The target is metallo-beta-lactamase domain containing 2, from a bony vertebrate. The site combines loops bearing aromatic and polar side chains with a largely hydrophobic helical stretch near the C-terminus.

Target sequence: MSALEWFAHKSLGGGIYWIQERFYESGNRANIWLVRGSQRDVVIDTGLGLRSLPEYLHLAGLLDPDPAQGDQEGGGLGEAEKEPASSGRRRRPLLAIATHVHFDHSGGLHQFEEVAVHSAEAGALRRGDNYETVTWLSDSEVVRQPSPGWRARQFRVRPVQPTHVLQEGDVISLGDRQLTVMHMPGHSRGSICLHDRERKILFSGDVVYDGSMIDWLPYSRINDYVTTCQRLIDLVNRGLVEKVLPGHFNTFGSERLYRLASNYISNAGVCHKISMCAMRSVASLALRATNSRTTS

Starting minibinder, 76 residues long: MKFNEEITEEVYSRLFWLLRKIYFGREEEVEEYLKKLSDDEVKEALVALIYYMESKGLESNEHFRKLLRMLRRFFR

Backbone model:
Amino acid sequence: MSALEWFAHKSLGGGIYWIQERFYESGNRANIWLVRGSQRDVVIDTGLGLRSLPEYLHLAGLLDPDPAQGDQEGGGLGEAEKEPASSGRRRRPLLAIATHVHFDHSGGLHQFEEVAVHSAEAGALRRGDNYETVTWLSDSEVVRQPSPGWRARQFRVRPVQPTHVLQEGDVISLGDRQLTVMHMPGHSRGSICLHDRERKILFSGDVVYDGSMIDWLPYSRINDYVTTCQRLIDLVNRGLVEKVLPGHFNTFGSERLYRLASNYISNAGVCHKISMCAMRSVASLALRATNSRTTS
Amino acid sequence: MKFNEEITEEVYSRLFWLLRKIYFGREEEVEEYLKKLSDDEVKEALVALIYYMESKGLESNEHFRKLLRMLRRFFR
């Protein structure tokens, strides 16, 4: 299957493109954001890495010079007739940034020459750590095999040496626009948001999206996530975010951002033990069954 | 008695995958998957789930409790 078949995109205007993997189940697929700048392009998250994202960006014309001037495509077929006659055009440097190391965001990072991730997750990325990337892919979730004989059970995030290690407050300049790195742990220890302060856009990864927020993974920390959500509320109260471009599902505005963050904080304080006797009874039954096979 | 370290990591990754489906309201897919587990796999999943819930303070978490209830129906 070609990269042109595997990916699809939509222009949001202003040099921002929304890219998704067509044949990864829609409830699981990550959003991939291309941000075009005057001096550098940035791709935010990379999907599974099952087909070449750089090849897609090239063949779909998304890296062509002057992206802000004529890219209100809507997905028409006419661009196929444009032909890669522009194959001789020089492209801007391209930086791939993972918002965090989880497999559906980091899977394609190995395909890029310049790769950025937060320092807290650089080690996991270098190791291709199957546990910290929370890697699990099912054949039922990949609607069409990317290649003959491909099996989801063998999927792993490939080891990558990041060329850029990010910290809170780092500024990624695209020339005519800047993205500020915000370290926002809770979902994972190295989760970041990228903030375009002038345009009031927040690329949030899985820190916040319009769905149930996940704070129970091995490197999730509820206390960090509460602090992170307080920072998100502060951004809204200061008028610094008008649009969120998340790691999953649709984009949304500041009112929804405020509600998602506020709801998280309110519910985080309810996590308390209850019915521990019932749970310990089930654990005792499971342990006795396991032990009786070995200790009897 | 020990759980194999490799099996434990795979069991946890599978549990997180199942919990993700429950979090997004896809309980029927979880049920279908659990039907395919062997008796030993169900026992491993139960022990791992309970241990993880205790270690993370998730005993009252509704979605974890739902998975626990679903797994208990297959426990023999």

All structures and outcomes here come from computation, not measurement. Each mutant is made from and compared with the baseline, the best design so far.

Q: How does R14M+L19F+I50V alter the binder's interaction with the target?

A: The predicted interaction is greatly diminished. In the baseline, R14 rests on the target's W136, L19 on its W216, and I50 on its V282 and A283. The mutant cannot be placed reliably, so contacts cannot show which swap is responsible.

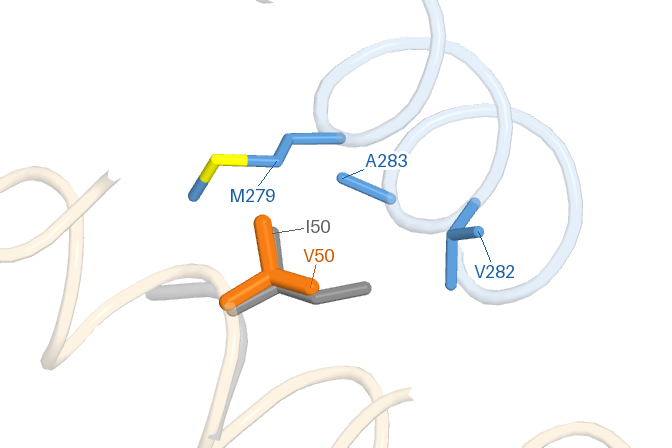
I50V near target M279, V282 and A283, with the old side chain gray, the new one orange and target residues blue. Dashes in these pictures mark polar contacts in a single prediction; a bond that most other predictions lack is treated as absent in the text.

Q: Could L19K+Y33Q+R72E boost binding?

A: No, predicted binding falls sharply, and no dependable pose emerges. Beforehand, L19 meets target W216, Y33 grazes target W136, and R72 leans on target V282. A charge replacing leucine against tryptophan may be costly, though that swap is not tested alone.

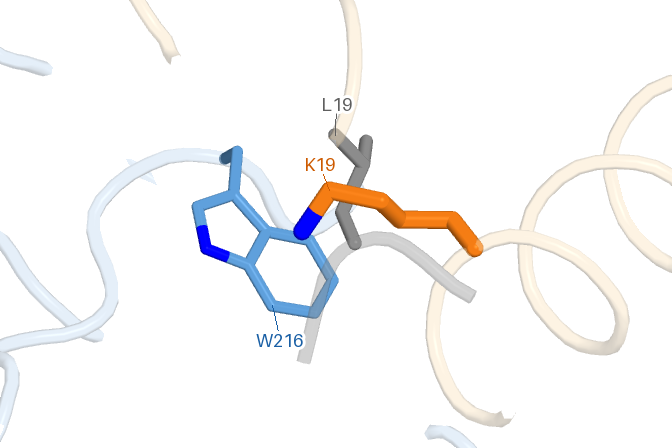
L19K beside target W216.

Q: Does W17Y undermine what the baseline already does well?

A: Yes, it weakens predicted binding. W17, in the binder's first helix, lies against target W136, S138 and E141 and hydrogen-bonds to E141. Tyrosine's smaller ring may not reproduce that fit, but the mutant's placement is uncertain.

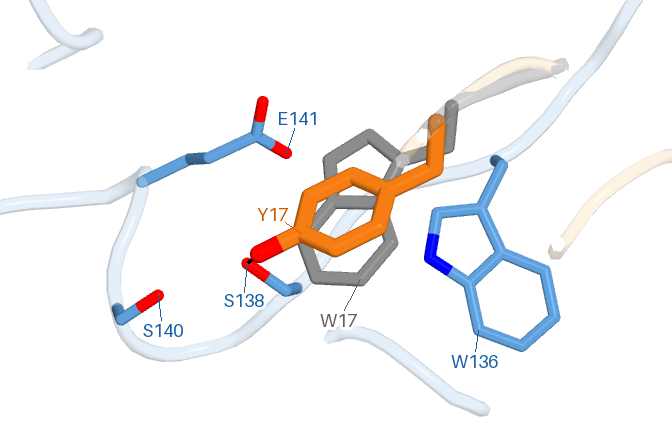
W17Y with target W136, S138 and E141.

Q: Consider M53D. Does it raise, lower or preserve binding?

A: It lowers predicted binding greatly. M53, in the binder's third helix, nestles against target M279. The mutant has no trustworthy pose, plausibly because a short, charged aspartate is costly to bury against methionine.

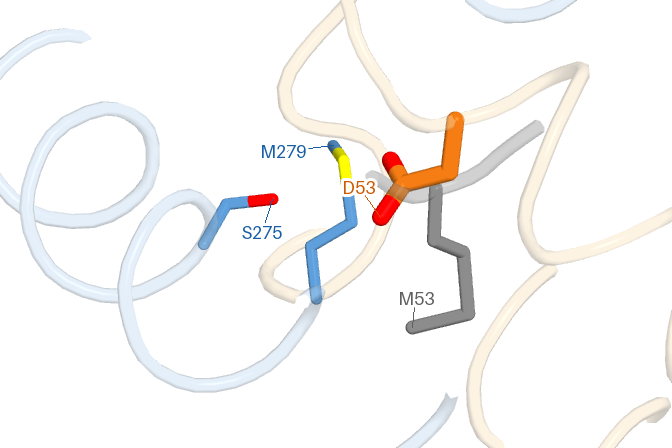
M53D near target S275 and M279.

Q: Suppose Y23H were present. Would this become a poorer binder?

A: No, it is predicted to be a far better one. In the first helix, Y23 already touches and hydrogen-bonds to target S212 and W216. Histidine keeps both partners, bonds to the backbone of target S212 and M213, and adds packing on target I214. Its compact ring, able to donate and accept hydrogen bonds, probably fits this loop more closely. Binder F16 and F24 also gain contact with target Y131 and I214, respectively. Y23H joins the baseline.

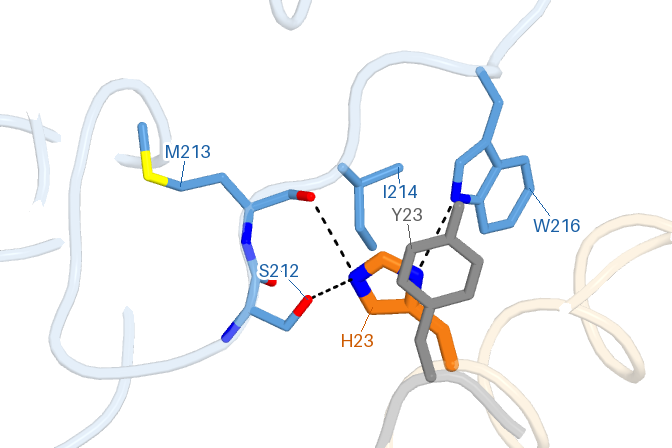
Y23H with target S212, M213, I214 and W216.

Q: Does F16K weaken binding?

A: Yes, severely, by prediction. F16 projects from the first helix among target Y131, W216, L217 and P218. Lysine yields no reliable pose, suggesting that this hydrophobic patch poorly tolerates trading a ring for a charge.

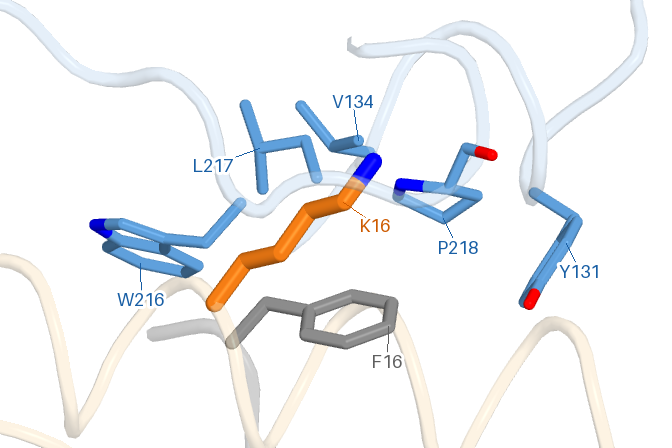
F16K, laid onto the earlier design's pose, among target Y131, W216, L217 and P218.

Q: How does Y51F+K56E+F64Y alter the interaction?

A: The modelled interaction is much diminished. Binder position 51 has no lasting contact either way, while Y64 stays against target W216 and adds a bond to its backbone. K56 hydrogen-bonds to the backbone of target P218 and S220, which glutamate cannot do as a donor. That loss is a likely contributor, although binder F16 and R20 also leave target W216.

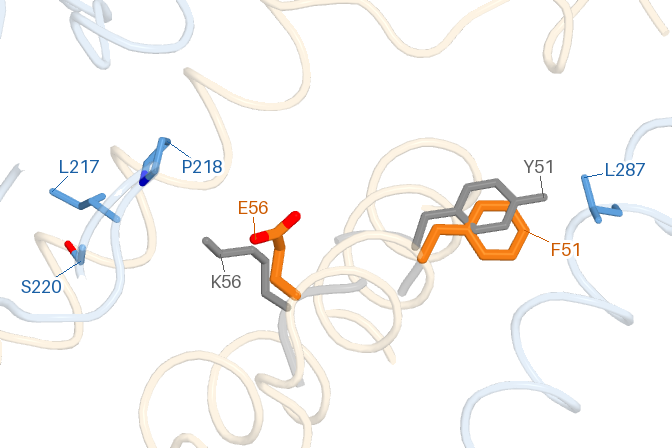
K56E and Y51F with target L217, P218, S220 and L287.

Q: Could E10D+R26Y+E59N boost binding?

A: No, it is expected to reduce it. Binder position 10 leaves target W136 and trades a salt bridge with target R153 for one with R156. R26Y removes the salt bridge to target E25, and E59N gives up packing on target I274, M276 and M279. Any of these losses could matter.

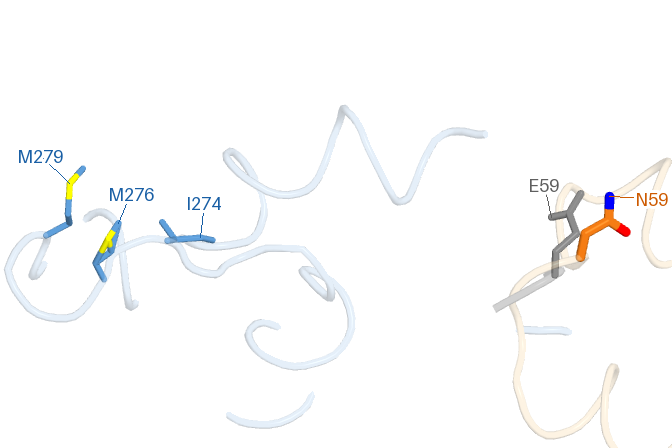
E59N near target I274, M276 and M279.

Q: Does H23S+F64L+R65H undermine the baseline's strengths?

A: Yes, predicted binding suffers badly. L64 still meets target W216, and H65 keeps target I274 while adding H272. Serine at 23, however, has only a main-chain hydrogen bond to target S212, and neighbouring binder F24 loses target I214. The missing histidine ring is the likeliest cause, though the swaps are not separated.

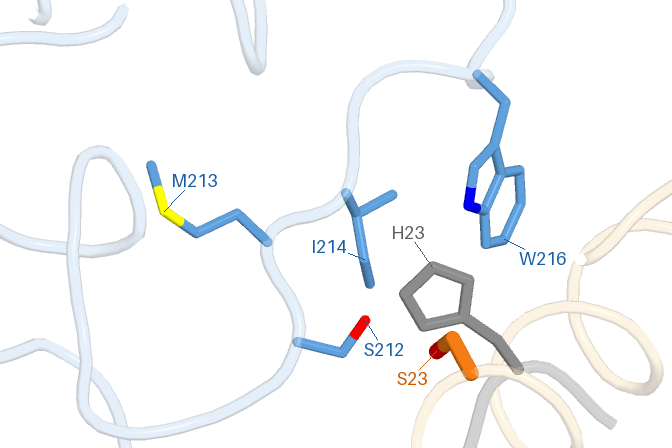
H23S with target S212, M213, I214 and W216.

Q: Consider F3V+R14D+R20N. Does binding rise, fall or hold?

A: Computed binding falls steeply. F3V loses a faint touch on target T290, and R14D exchanges packing on target W136 for a salt bridge with R153. R20N leaves target I214 and W216 to hydrogen-bond with target N28, and binder F16 also loses W216. The new polar contacts apparently cannot replace packing on the two tryptophans.

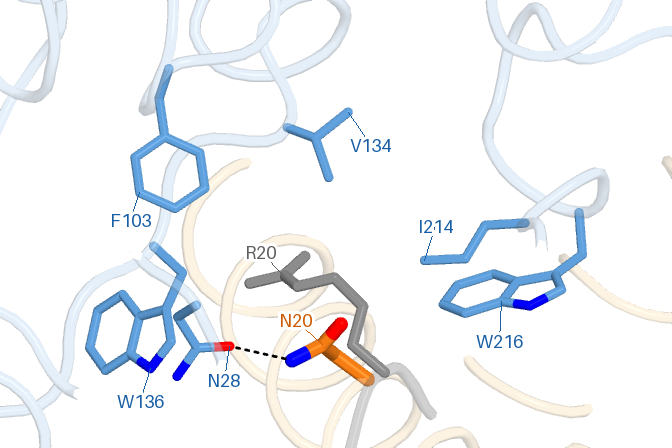
R20N with target N28, W136, I214 and W216.

Q: Suppose the binder carried F3W. Would it bind more poorly?

A: No, it is predicted to bind about as well. Near the binder's N-terminus, F3 only brushes target T290, whereas tryptophan rests on it and forms a hydrogen bond. The added contact brings no evident benefit, and the swap is not kept.

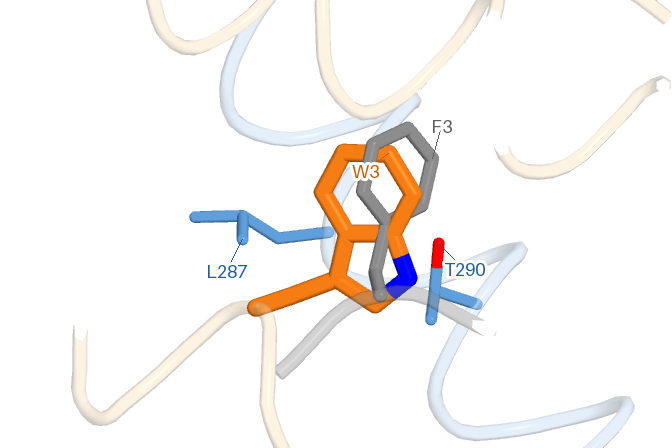
F3W near target L287 and T290, with the old binder laid onto the new pose.

Q: Does S13K+I50V+N61Y weaken binding?

A: No, it strengthens predicted binding. S13 sits against target W136, while the longer lysine lies along target Y131 and T135 and hydrogen-bonds to the backbone of N130 and T135. V50 keeps target A283 and trades V282 for M279. In a binder loop, N61 scarcely reaches target W216, but tyrosine covers both W216 and D215 and bonds to D215.

Binder H63 also engages target W216, while H23 loses hydrogen bonds to target S212 and W216 but retains those to the backbone of S212 and M213. Longer reach at 13 and 61 may explain the gain, but neither is isolated. All three swaps enter the baseline.

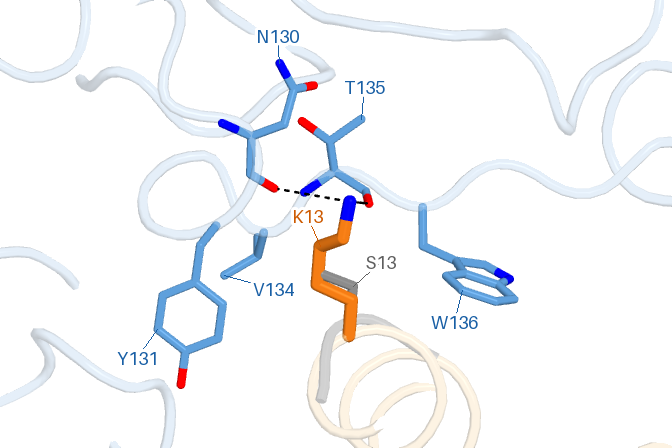
S13K with target N130, Y131, T135 and W136.

Q: How does the reversal V50I alter the interaction?

A: It leaves the predicted strength about the same. Isoleucine meets target V282 where valine meets M279 and A283, so either branched side chain seems to suit this helix. The previous gain therefore probably comes from S13K, N61Y or both. V50 stays.

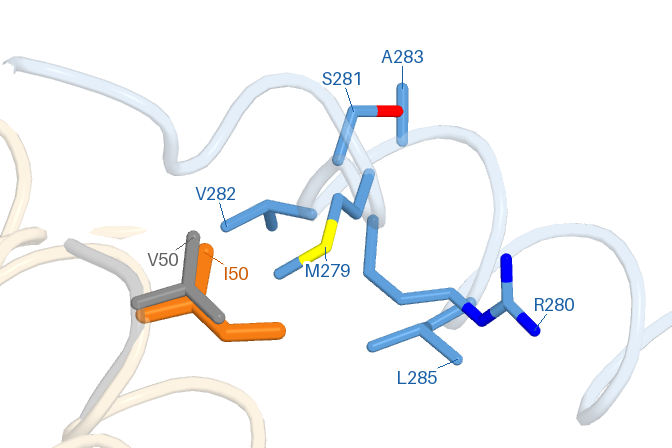
V50I against target M279, V282 and A283.

Q: Could K2R+E10T+E59D boost binding?

A: No, a large drop is predicted. Binder position 2 has no stable contact either way, and E10T loses only a glancing touch on target W136. The shorter D59 keeps target M279 but loses I274 and M276, while binder K13 loses target N130 and Y131. As with E59N, shorter reach at 59 may matter, though both swaps arrive with others.

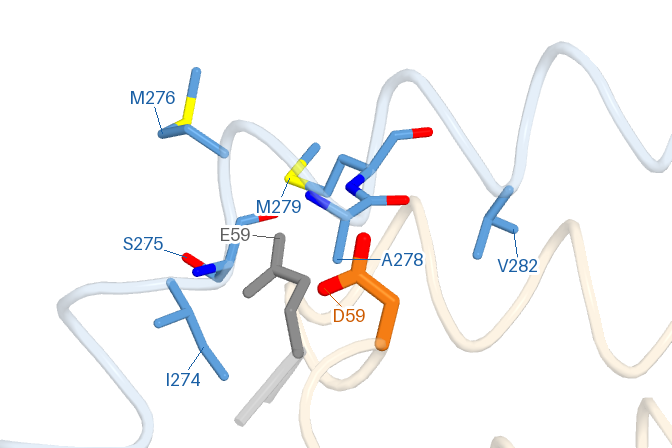
E59D near target I274, M276 and M279.

Q: Does K36S+K56R+R72I undermine what the baseline does well?

A: No, predicted binding keeps pace. Binder position 36 has no persistent contact before or after, and R72I gives up target V282. A few other contacts near target M279 also lapse. R56 preserves lysine's hydrogen bonds to the backbone of target L217, P218 and S220 and adds packing on P218, suggesting that either long, positive donor can serve. The baseline is unchanged.

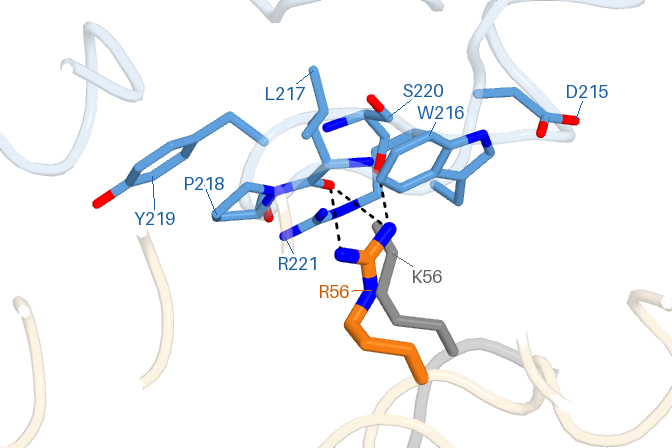
K56R with target L217, P218, S220 and R221.

The best design overall carries S13K+Y23H+I50V+N61Y and is predicted to bind far better than the start, with a confidently modelled interface.

Final sequence: MKFNEEITEEVYKRLFWLLRKIHFGREEEVEEYLKKLSDDEVKEALVALVYYMESKGLESYEHFRKLLRMLRRFFR

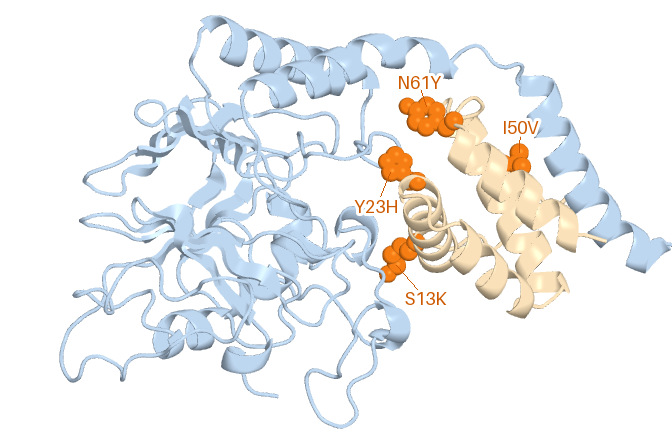
The whole final complex, with the target pale blue, the binder pale orange and side chains that differ from the start as orange spheres.

The predictions favor a binder that surrounds the target's W216 with aromatic and aliphatic surface, here from F16, L19, R20, H23, Y61 and F64, while hydrogen-bonding to the nearby loop backbone. Histidine at binder position 23 has the clearest support, and lysine or arginine appears to suit 56. They also favor W17 against target W136 and E141, and hydrophobic M53 against target M279, with either valine or isoleucine at 50. Binder K13, Y61 and the full-length glutamate at 59 are supported only by combined swaps.

The predictions argue against lysine at 16, aspartate at 53 and tyrosine at 17. Less directly, they discourage charging 19, reversing the charge at 56, and shortening the side chains at 20, 23 or 59.